A tyrosine near the end of a helix is the most distinctive residue of this site on C-factor, a protein from the bony vertebrates (Euteleostomi). A methionine and an isoleucine lie on the same helix, and the site also takes in a strand near the start of the chain. The binder is a nanobody, numbered sequentially along its chain, as is the target. All structures and outcomes here are computed, and none comes from an experiment.

Target sequence: MKRAEGTGKSAIVHISALLGSLEDVPSLFSHFPVISYRCSKAALNMLSRCQSVGYKQDGILSIAIHPGWVKTDMGGDQAPLTKEDSVGAMMKIIYSLSEEQSGTFVDWKGKTIPW

Starting nanobody: QVQLQESGGGLVMTGGSLRLSCAVSGRISSNYLTAWFRQAPGKEREFVSGMFHYTGLTYSADSVKDRFTISRDKTKNTVYLQMNSLKPEDTAVYYCAAILLTYLFGGIWIYIELYWGQGTQVTVSS

Predicted complex (target, then binder):
Amino acid sequence: MKRAEGTGKSAIVHISALLGSLEDVPSLFSHFPVISYRCSKAALNMLSRCQSVGYKQDGILSIAIHPGWVKTDMGGDQAPLTKEDSVGAMMKIIYSLSEEQSGTFVDWKGKTIPW
Amino acid sequence: QVQLQESGGGLVMTGGSLRLSCAVSGRISSNYLTAWFRQAPGKEREFVSGMFHYTGLTYSADSVKDRFTISRDKTKNTVYLQMNSLKPEDTAVYYCAAILLTYLFGGIWIYIELYWGQGTQVTVSS
Repeated sequence: MKRAEGTGKSAIVHISALLGSLEDVPSLFSHFPVISYRCSKAALNMLSRCQSVGYKQDGILSIAIHPGWVKTDMGGDQAPLTKEDSVGAMMKIIYSLSEEQSGTFVDWKGKTIPW
Repeated sequence: QVQLQESGGGLVMTGGSLRLSCAVSGRISSNYLTAWFRQAPGKEREFVSGMFHYTGLTYSADSVKDRFTISRDKTKNTVYLQMNSLKPEDTAVYYCAAILLTYLFGGIWIYIELYWGQGTQVTVSS
């Protein structure tokens, strides 16, 4: 994996999902029972957490982001967020990433999602 | 190795206009974002306006979306911030930033490299 040169910072953003939260299973499972999808996103969350520790000395941050319902490939107009709003929110998170935020799981607004 | 150089800052009266430029040089992929941030005295750096280079999609903070426009000249790798109807509250150091994106594993991972310019002062006087 190539690192940034110069005065910048580097990060890995994992495109995760709210449904990968273990803590939120009891409140969400009956609406979205998709077990294999949940497990795949929980595994991605574990990987992100491990990378936040393992790549720390290399200056690489790692964060898991639930991107929200920005673009439903099936319906476009039914999404609660416009493309512009979602892009702006994610850009704010990406540009403000710091070591304090590495190893976290957040939604597109930057709110922490429980693991 | 990406370098960003801002220019175009200065002193302007309330209601005036300025156009900031950000020259982006070095090793640049086709997948990158640029953005303008600003930092007023005593405040944290805040997002102003940004653009996905590949699509041209833009987003601006609510406080400036009716007055500021981000654009670019693809042939010069230069990004602009057109600032109209300036207010004293817009006084700040304006920073250009670039995010280079490398999509891995079908987009499940996005490797990100963030670069900052040195900033250019904008002062809006009464």

Each trial mutates the baseline, meaning the best nanobody so far, and is compared with it. The starting design has no reliably predicted position on the target.

The first trial combines Ala35→Thr + Ala97→Arg + Ile112→Thr, and the design ranks worse. Two alanines, in CDR1 and CDR3, become larger and more polar, while a CDR3 isoleucine gives way to a small hydroxyl side chain. Neither version docks convincingly, so contacts cannot explain the difference. The baseline stays.

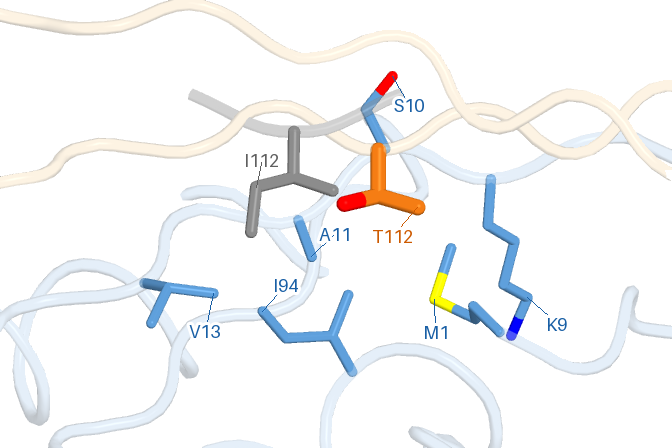
Ile112→Thr near target Ala11, Val13 and Ile94, with the old side chain in gray, the new one in orange and target residues in blue. The close-ups each come from a single predicted structure, whose polar contacts are dashed; some don't hold up in repeat predictions, and the text doesn't count them.

With Ile99→Ser alone, in CDR3, the modelled interface improves. The nanobody now settles into a definite pose, with Ser99 against Ile94 of the target helix. A plausible reading is that isoleucine, which branches right beside the backbone, fits awkwardly here and serine allows a closer approach. Ser99 is carried forward.

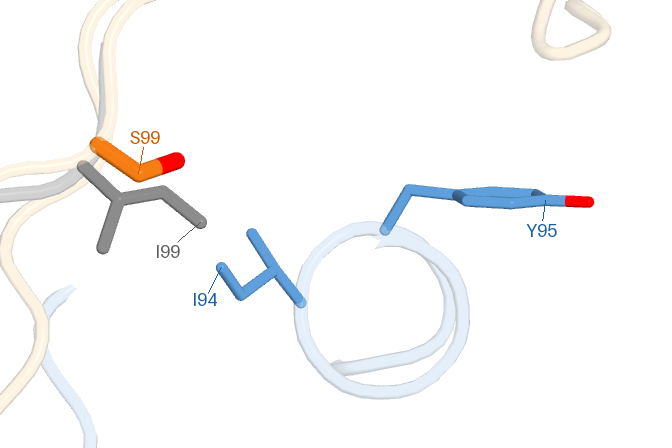
Ile99→Ser beside target Ile94 and Tyr95.

Gly50→Thr, in CDR2, gives a poorer predicted binder. The glycine only grazes target Met91, and with threonine the pose becomes uncertain. There may be little room for a branched side chain here, or the nanobody may need glycine's backbone freedom. The mutation is dropped.

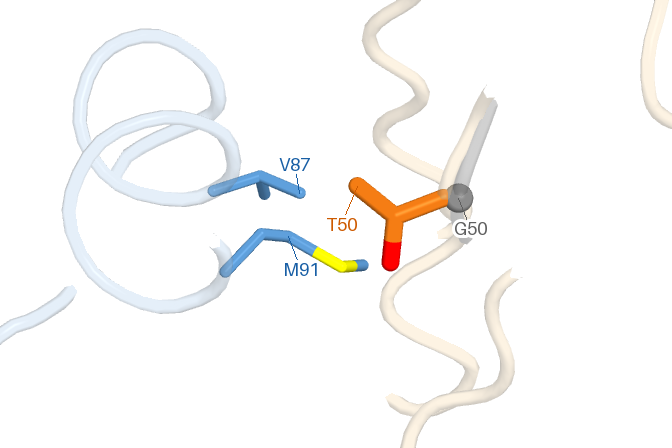
Gly50→Thr near target Val87 and Met91, with the variant superimposed on the earlier pose.

Under Gly50→Asp + Ser99→Asn + Glu113→Ser, the modelled interface deteriorates sharply. In the baseline, Gly50 brushes target Met91, Ser99 rests on target Ile94, and Glu113 in CDR3 lightly meets target Lys9 and Ser10. The variant has no dependable pose. A charge beside the nonpolar methionine could be costly, and this is another setback involving the loss of Gly50, but the three mutations cannot be separated. None is kept.

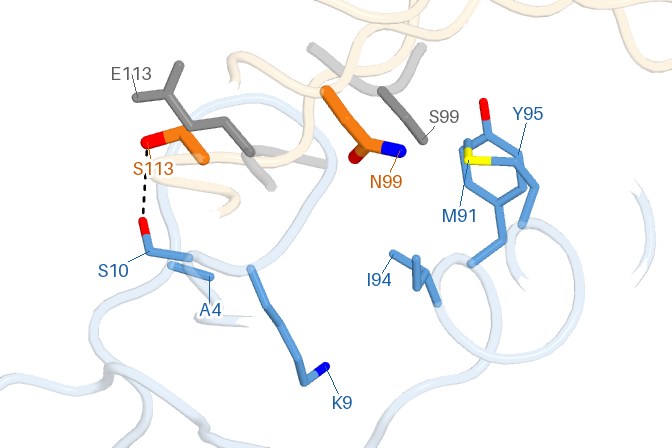
Ser99→Asn and Glu113→Ser, with target Lys9, Ser10, Met91, Ile94 and Tyr95.

The CDR3 pair Gly107→Val + Tyr111→Pro ranks far worse. Gly107 sits at the fringe of target Ile15, while Tyr111 lies against target Met1 and Ser10 and hydrogen-bonds to the serine. After mutation the model cannot place the nanobody with confidence. Proline lacks a backbone NH and could distort a segment running along the target strand, although the valine may also crowd the loop. Both are discarded.

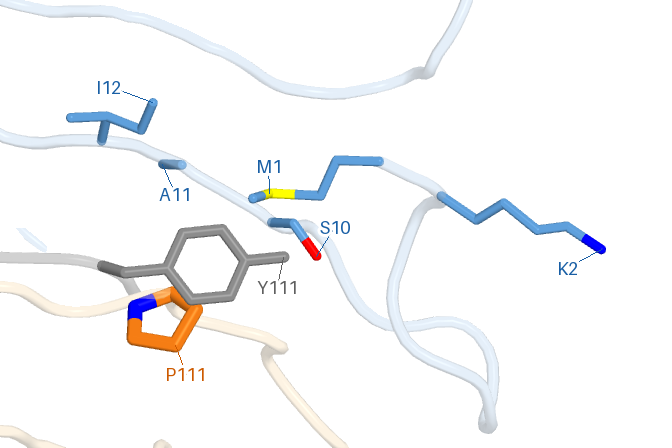
Tyr111→Pro near target Met1, Ser10 and Ile12, with the variant overlaid on the earlier pose.

Thr34→Arg + Ala35→Val + Leu114→Ile makes a much poorer predicted binder. The two CDR1 residues have only glancing contact with target Met91, and Leu114 in CDR3 forms a backbone-to-backbone hydrogen bond with target Lys9. No clear docking survives. Added bulk and charge in CDR1 may be responsible, though nothing isolates them from the change at 114. The baseline is unchanged.

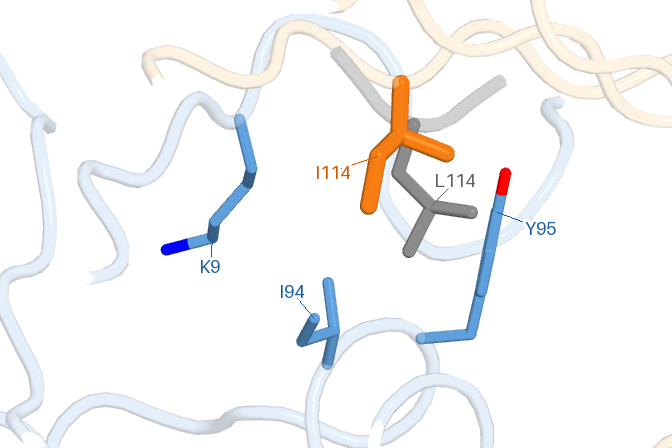
Leu114→Ile with target Lys9, Ile94 and Tyr95.

Trp109→Thr + Tyr111→Phe, both in CDR3, yields a better predicted binder. The tryptophan spreads over target Ile12, His14, Leu47 and Gln51 and hydrogen-bonds to His14. Threonine retains only His14, both touching it and bonding to it. Phe111 gives up tyrosine's contact with target Met1 and its hydrogen bond to Ser10, and lies on target Ser10 and Ile12. The tryptophan's broad coverage thus appears dispensable, and a nonpolar ring may suit Ile12. The pair enters the baseline with the credit shared.

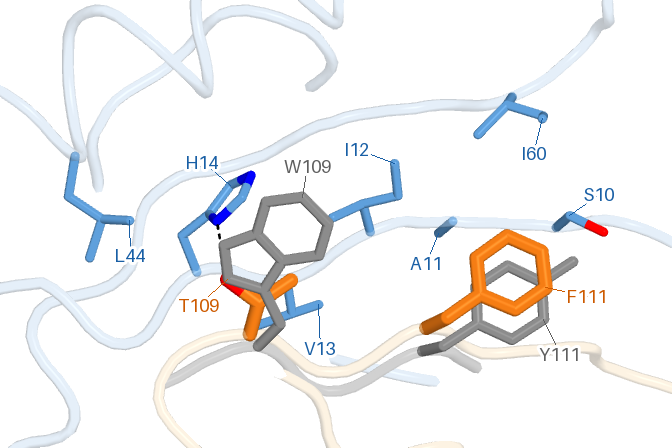
Trp109→Thr and Tyr111→Phe, with target Ser10, Ile12, His14 and Leu44.

Met51→Ile + Ser99→Leu leaves the ranking about the same. In CDR2, position 51 loses its faint contact with target Met91, and nearby Leu57 leaves target Val87. Ser99, which in this baseline hydrogen-bonds to target Tyr95, becomes a leucine nestled against target Ile94 and Tyr95. Nonpolar contact may make up for the lost bonding, and leucine, which branches farther out than isoleucine, seems to fit. Neither mutation is adopted.

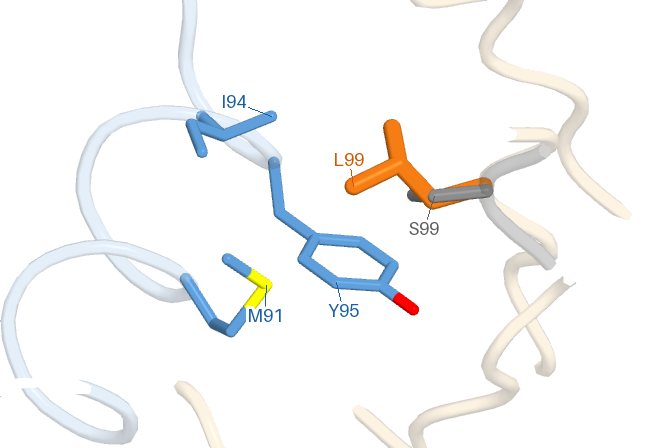
Ser99→Leu among target Met91, Ile94 and Tyr95.

With Phe111→Pro by itself, the modelled interface deteriorates severely. The ring that covers target Ser10 and Ile12 is gone, and so is any reliable pose. Here the proline is isolated as the cause. Since tyrosine and phenylalanine both support docking, the likely costs are the lost aromatic surface and a backbone less able to follow the target strand. Phe111 stays.

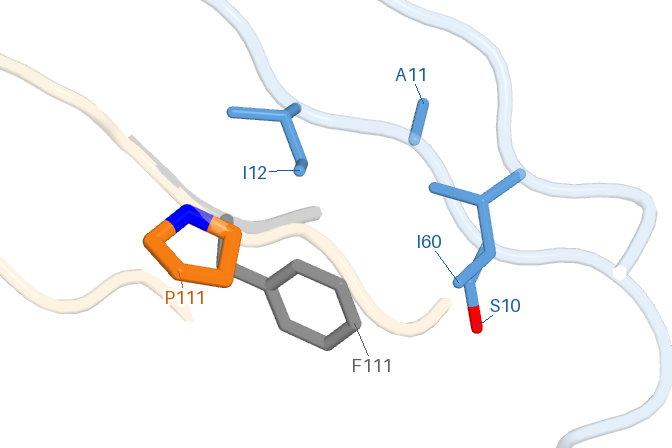
Phe111→Pro beside target Ser10, Ala11 and Ile12.

Ala97→Gly + Ser99→Gly, in CDR3, produces no real change in the modelled interface. Ala97 packs against target Tyr95 and Ser99 hydrogen-bonds to it, whereas the glycines each bond to that tyrosine through the backbone. Phe47 of the nanobody framework also gains contact with target Lys92. The main chain apparently can satisfy the tyrosine without the serine hydroxyl. The baseline is retained.

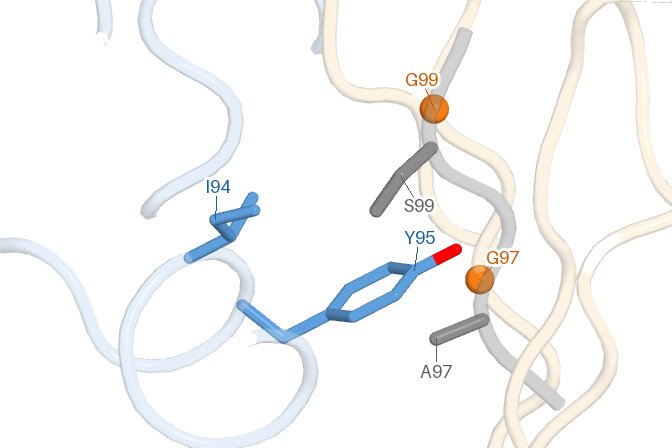
Ser99→Gly and Ala97→Gly next to target Ile94 and Tyr95.

The design carrying Leu33→Asn + Ile108→Thr + Leu114→Val ranks better. In CDR1, Leu33 touches only target Met91, while Asn33 also reaches target Tyr95, packing against it and adding hydrogen bonding, partly through the backbone. Thr108 preserves isoleucine's main-chain bond to target Ile15 and its contact with target Leu44. Val114 keeps the backbone bond to target Lys9 and the contact with Tyr95, and now leans on Lys9 as well.

Elsewhere, the nanobody's Phe47 meets target Lys92 and its Tyr59 meets target Met91, while Leu57 leaves target Val87. Closer engagement of Tyr95 is a reasonable explanation, but no single mutation can claim the gain. All three are carried forward.

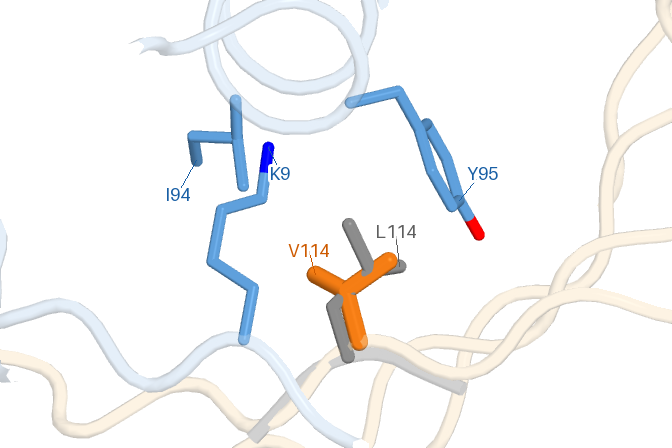
Leu114→Val with target Lys9, Ile94 and Tyr95.

Ser99→Leu + Ile112→Val + Val114→Leu is about as good a predicted binder as the baseline. Leu99 again trades hydrogen bonding for nonpolar contact, here with target Met91, Ile94 and Tyr95. Val112 holds the backbone bond to target Ala11 and the contacts with target Val13 and Ile94, and also touches Ala11. Leu114 no longer packs on target Lys9, but its backbone bonds to both Gly8 and Lys9. Pairing with the strand seems to tolerate these aliphatic swaps, none of which is taken up here.

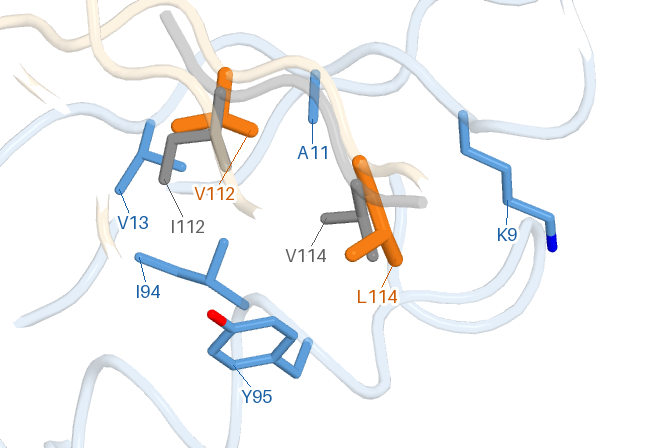
Val114→Leu and Ile112→Val, with target Lys9, Ala11, Val13, Ile94 and Tyr95.

After Ser99→Phe + Thr109→Gln, the design ranks much worse. Phe99 lies against target Ile94 and Tyr95 without serine's hydrogen bonds, and Gln109 still touches target His14 but no longer bonds to it. The nanobody's Asn33 loses its contact with Met91 and its hydrogen bonding to Tyr95, although Phe47 gains contact with that tyrosine. Because leucine is tolerated at 99, the missing hydroxyl is an unlikely explanation alone. The rigid ring may displace neighbors, or the His14 bond may matter. Both mutations are dropped.

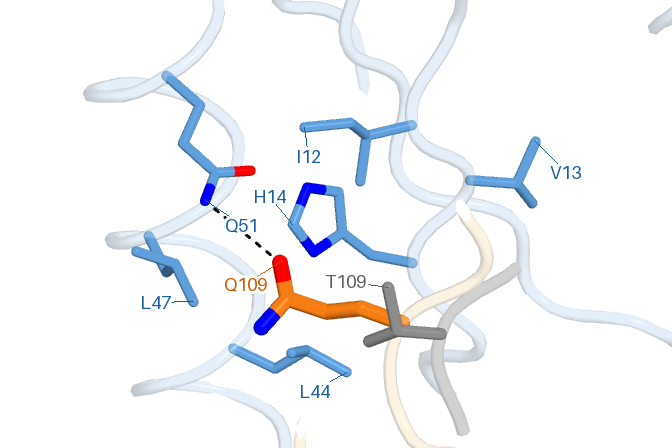
Thr109→Gln near target Ile12, His14 and Leu44.

Ala35→Ser + Ala98→Ile + Ser99→Glu causes a large deterioration of the modelled interface. All three original residues border target Tyr95: Ala35 packs against it, Ala98 in CDR3 skims it, and Ser99 both touches it and hydrogen-bonds to it. The variant has no trustworthy pose. Burying a glutamate beside the nonpolar helix face is probably unfavorable, but the bulk at 98 or the hydroxyl at 35 could contribute. The baseline stands.

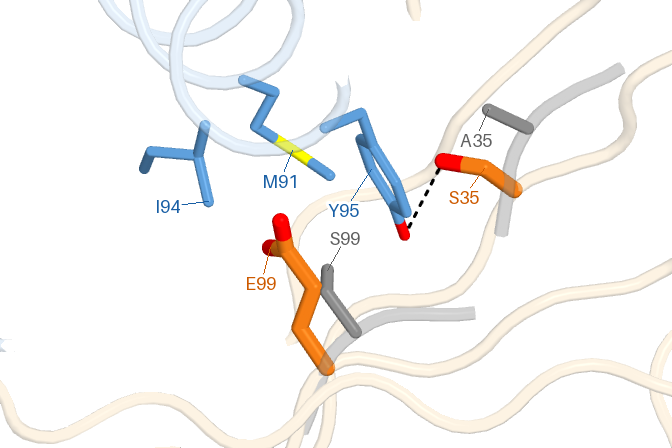
Ser99→Glu and Ala35→Ser, with target Met91, Ile94 and Tyr95.

With Thr34→Ser + Phe52→Leu + Ile112→Val, the nanobody is a better predicted binder. Position 34 remains at the margin of target Tyr95, and Leu52 in CDR2 covers target Val87 and Met91 as phenylalanine does. Val112 keeps its backbone bond to target Ala11 and its contact with Ile94 but loses Val13. The nanobody's Asn33 stops packing on Met91 and Tyr95, retaining only its backbone bond to the tyrosine. These contacts do not explain the gain. All three smaller side chains join the baseline.

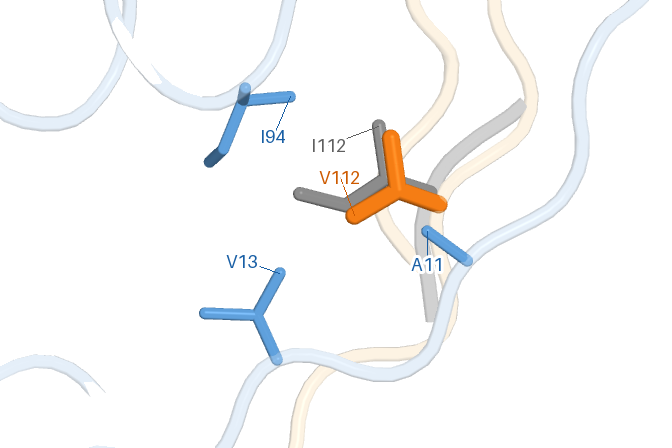
Ile112→Val beside target Ala11, Val13 and Ile94.

Thr55→Asn + Ser99→Ala + Ile110→Tyr ranks roughly level with the baseline. Position 55 in CDR2 makes no lasting target contact either way. Ala99 stays against target Tyr95 without the hydrogen bond, and Tyr110 in CDR3 reproduces isoleucine's backbone bond to target Val13 and its contact with Ile15. The nanobody's Asn33 and Val112 regain target Met91 and Val13 respectively, and Ser34 adds a backbone bond to Tyr95, while Tyr59 loses Met91. The gains and losses may simply balance, and the mutations are not kept.

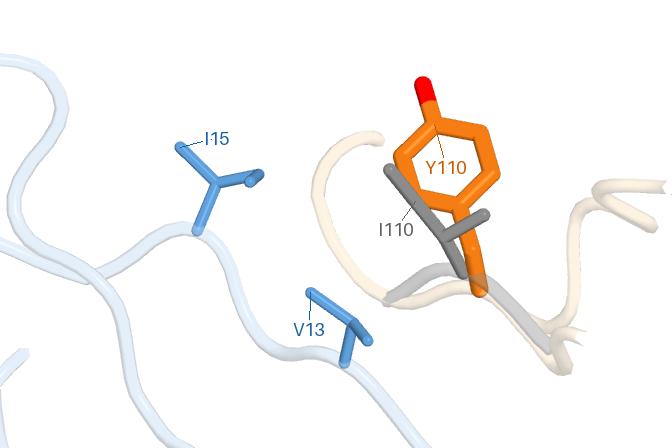
Ile110→Tyr next to target Val13 and Ile15.

The best design overall is therefore the baseline that precedes this last trial. Relative to the start it carries Leu33→Asn + Thr34→Ser + Phe52→Leu + Ile99→Ser + Ile108→Thr + Trp109→Thr + Tyr111→Phe + Ile112→Val + Leu114→Val. It ranks far better than the start, and its interface is predicted with confidence.

Final nanobody: QVQLQESGGGLVMTGGSLRLSCAVSGRISSNYNSAWFRQAPGKEREFVSGMLHYTGLTYSADSVKDRFTISRDKTKNTVYLQMNSLKPEDTAVYYCAASLLTYLFGGTTIFVEVYWGQGTQVTVSS

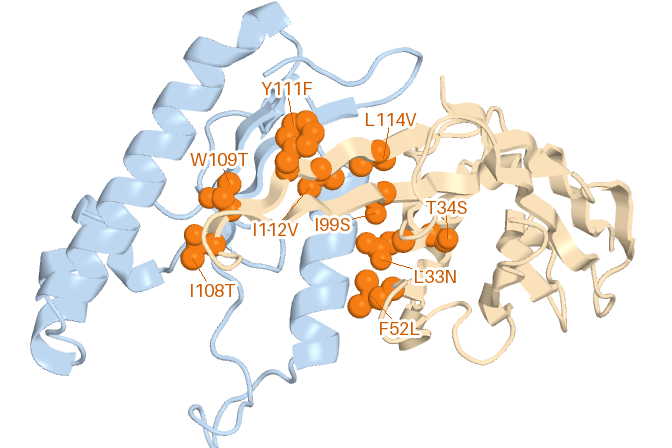
The final complex, with the target in pale blue, the nanobody in pale orange and the side chains that differ from the start as orange spheres.

On this target, the predictions favor a binder that pairs with the strand and encloses Tyr95. The nanobody's Thr108, Ile110, Val112 and Val114 form backbone hydrogen bonds with target Ile15, Val13, Ala11 and Lys9 respectively. Aliphatic side chains suit 112 and 114, and 110 accepts isoleucine or tyrosine. Between them, the models favor a hydrogen-bonding partner for target His14 at 109, such as threonine, and an aromatic ring at 111 over target Ser10.

Around target Tyr95, the favored arrangement has the nanobody's small Ala35, Ala97 and Ser99, its framework rings Phe37 and Trp116, and a backbone bond from Asn33. Serine at 99 is preferred to isoleucine, and glycine, alanine and leucine hold level in the combinations tried. The rest of the helix takes largely nonpolar side chains: Leu52, Tyr59 and Leu101 on target Met91, Leu57 on target Glu84, and Phe47 on target Lys92.

The clearest things to avoid in these predictions are proline at 111 and threonine in place of Gly50. Asparagine, glutamate or phenylalanine at 99, glutamine at 109, and added bulk or charge at 34, 35, 97 and 98 also accompany poorer designs, though only in combination with other mutations.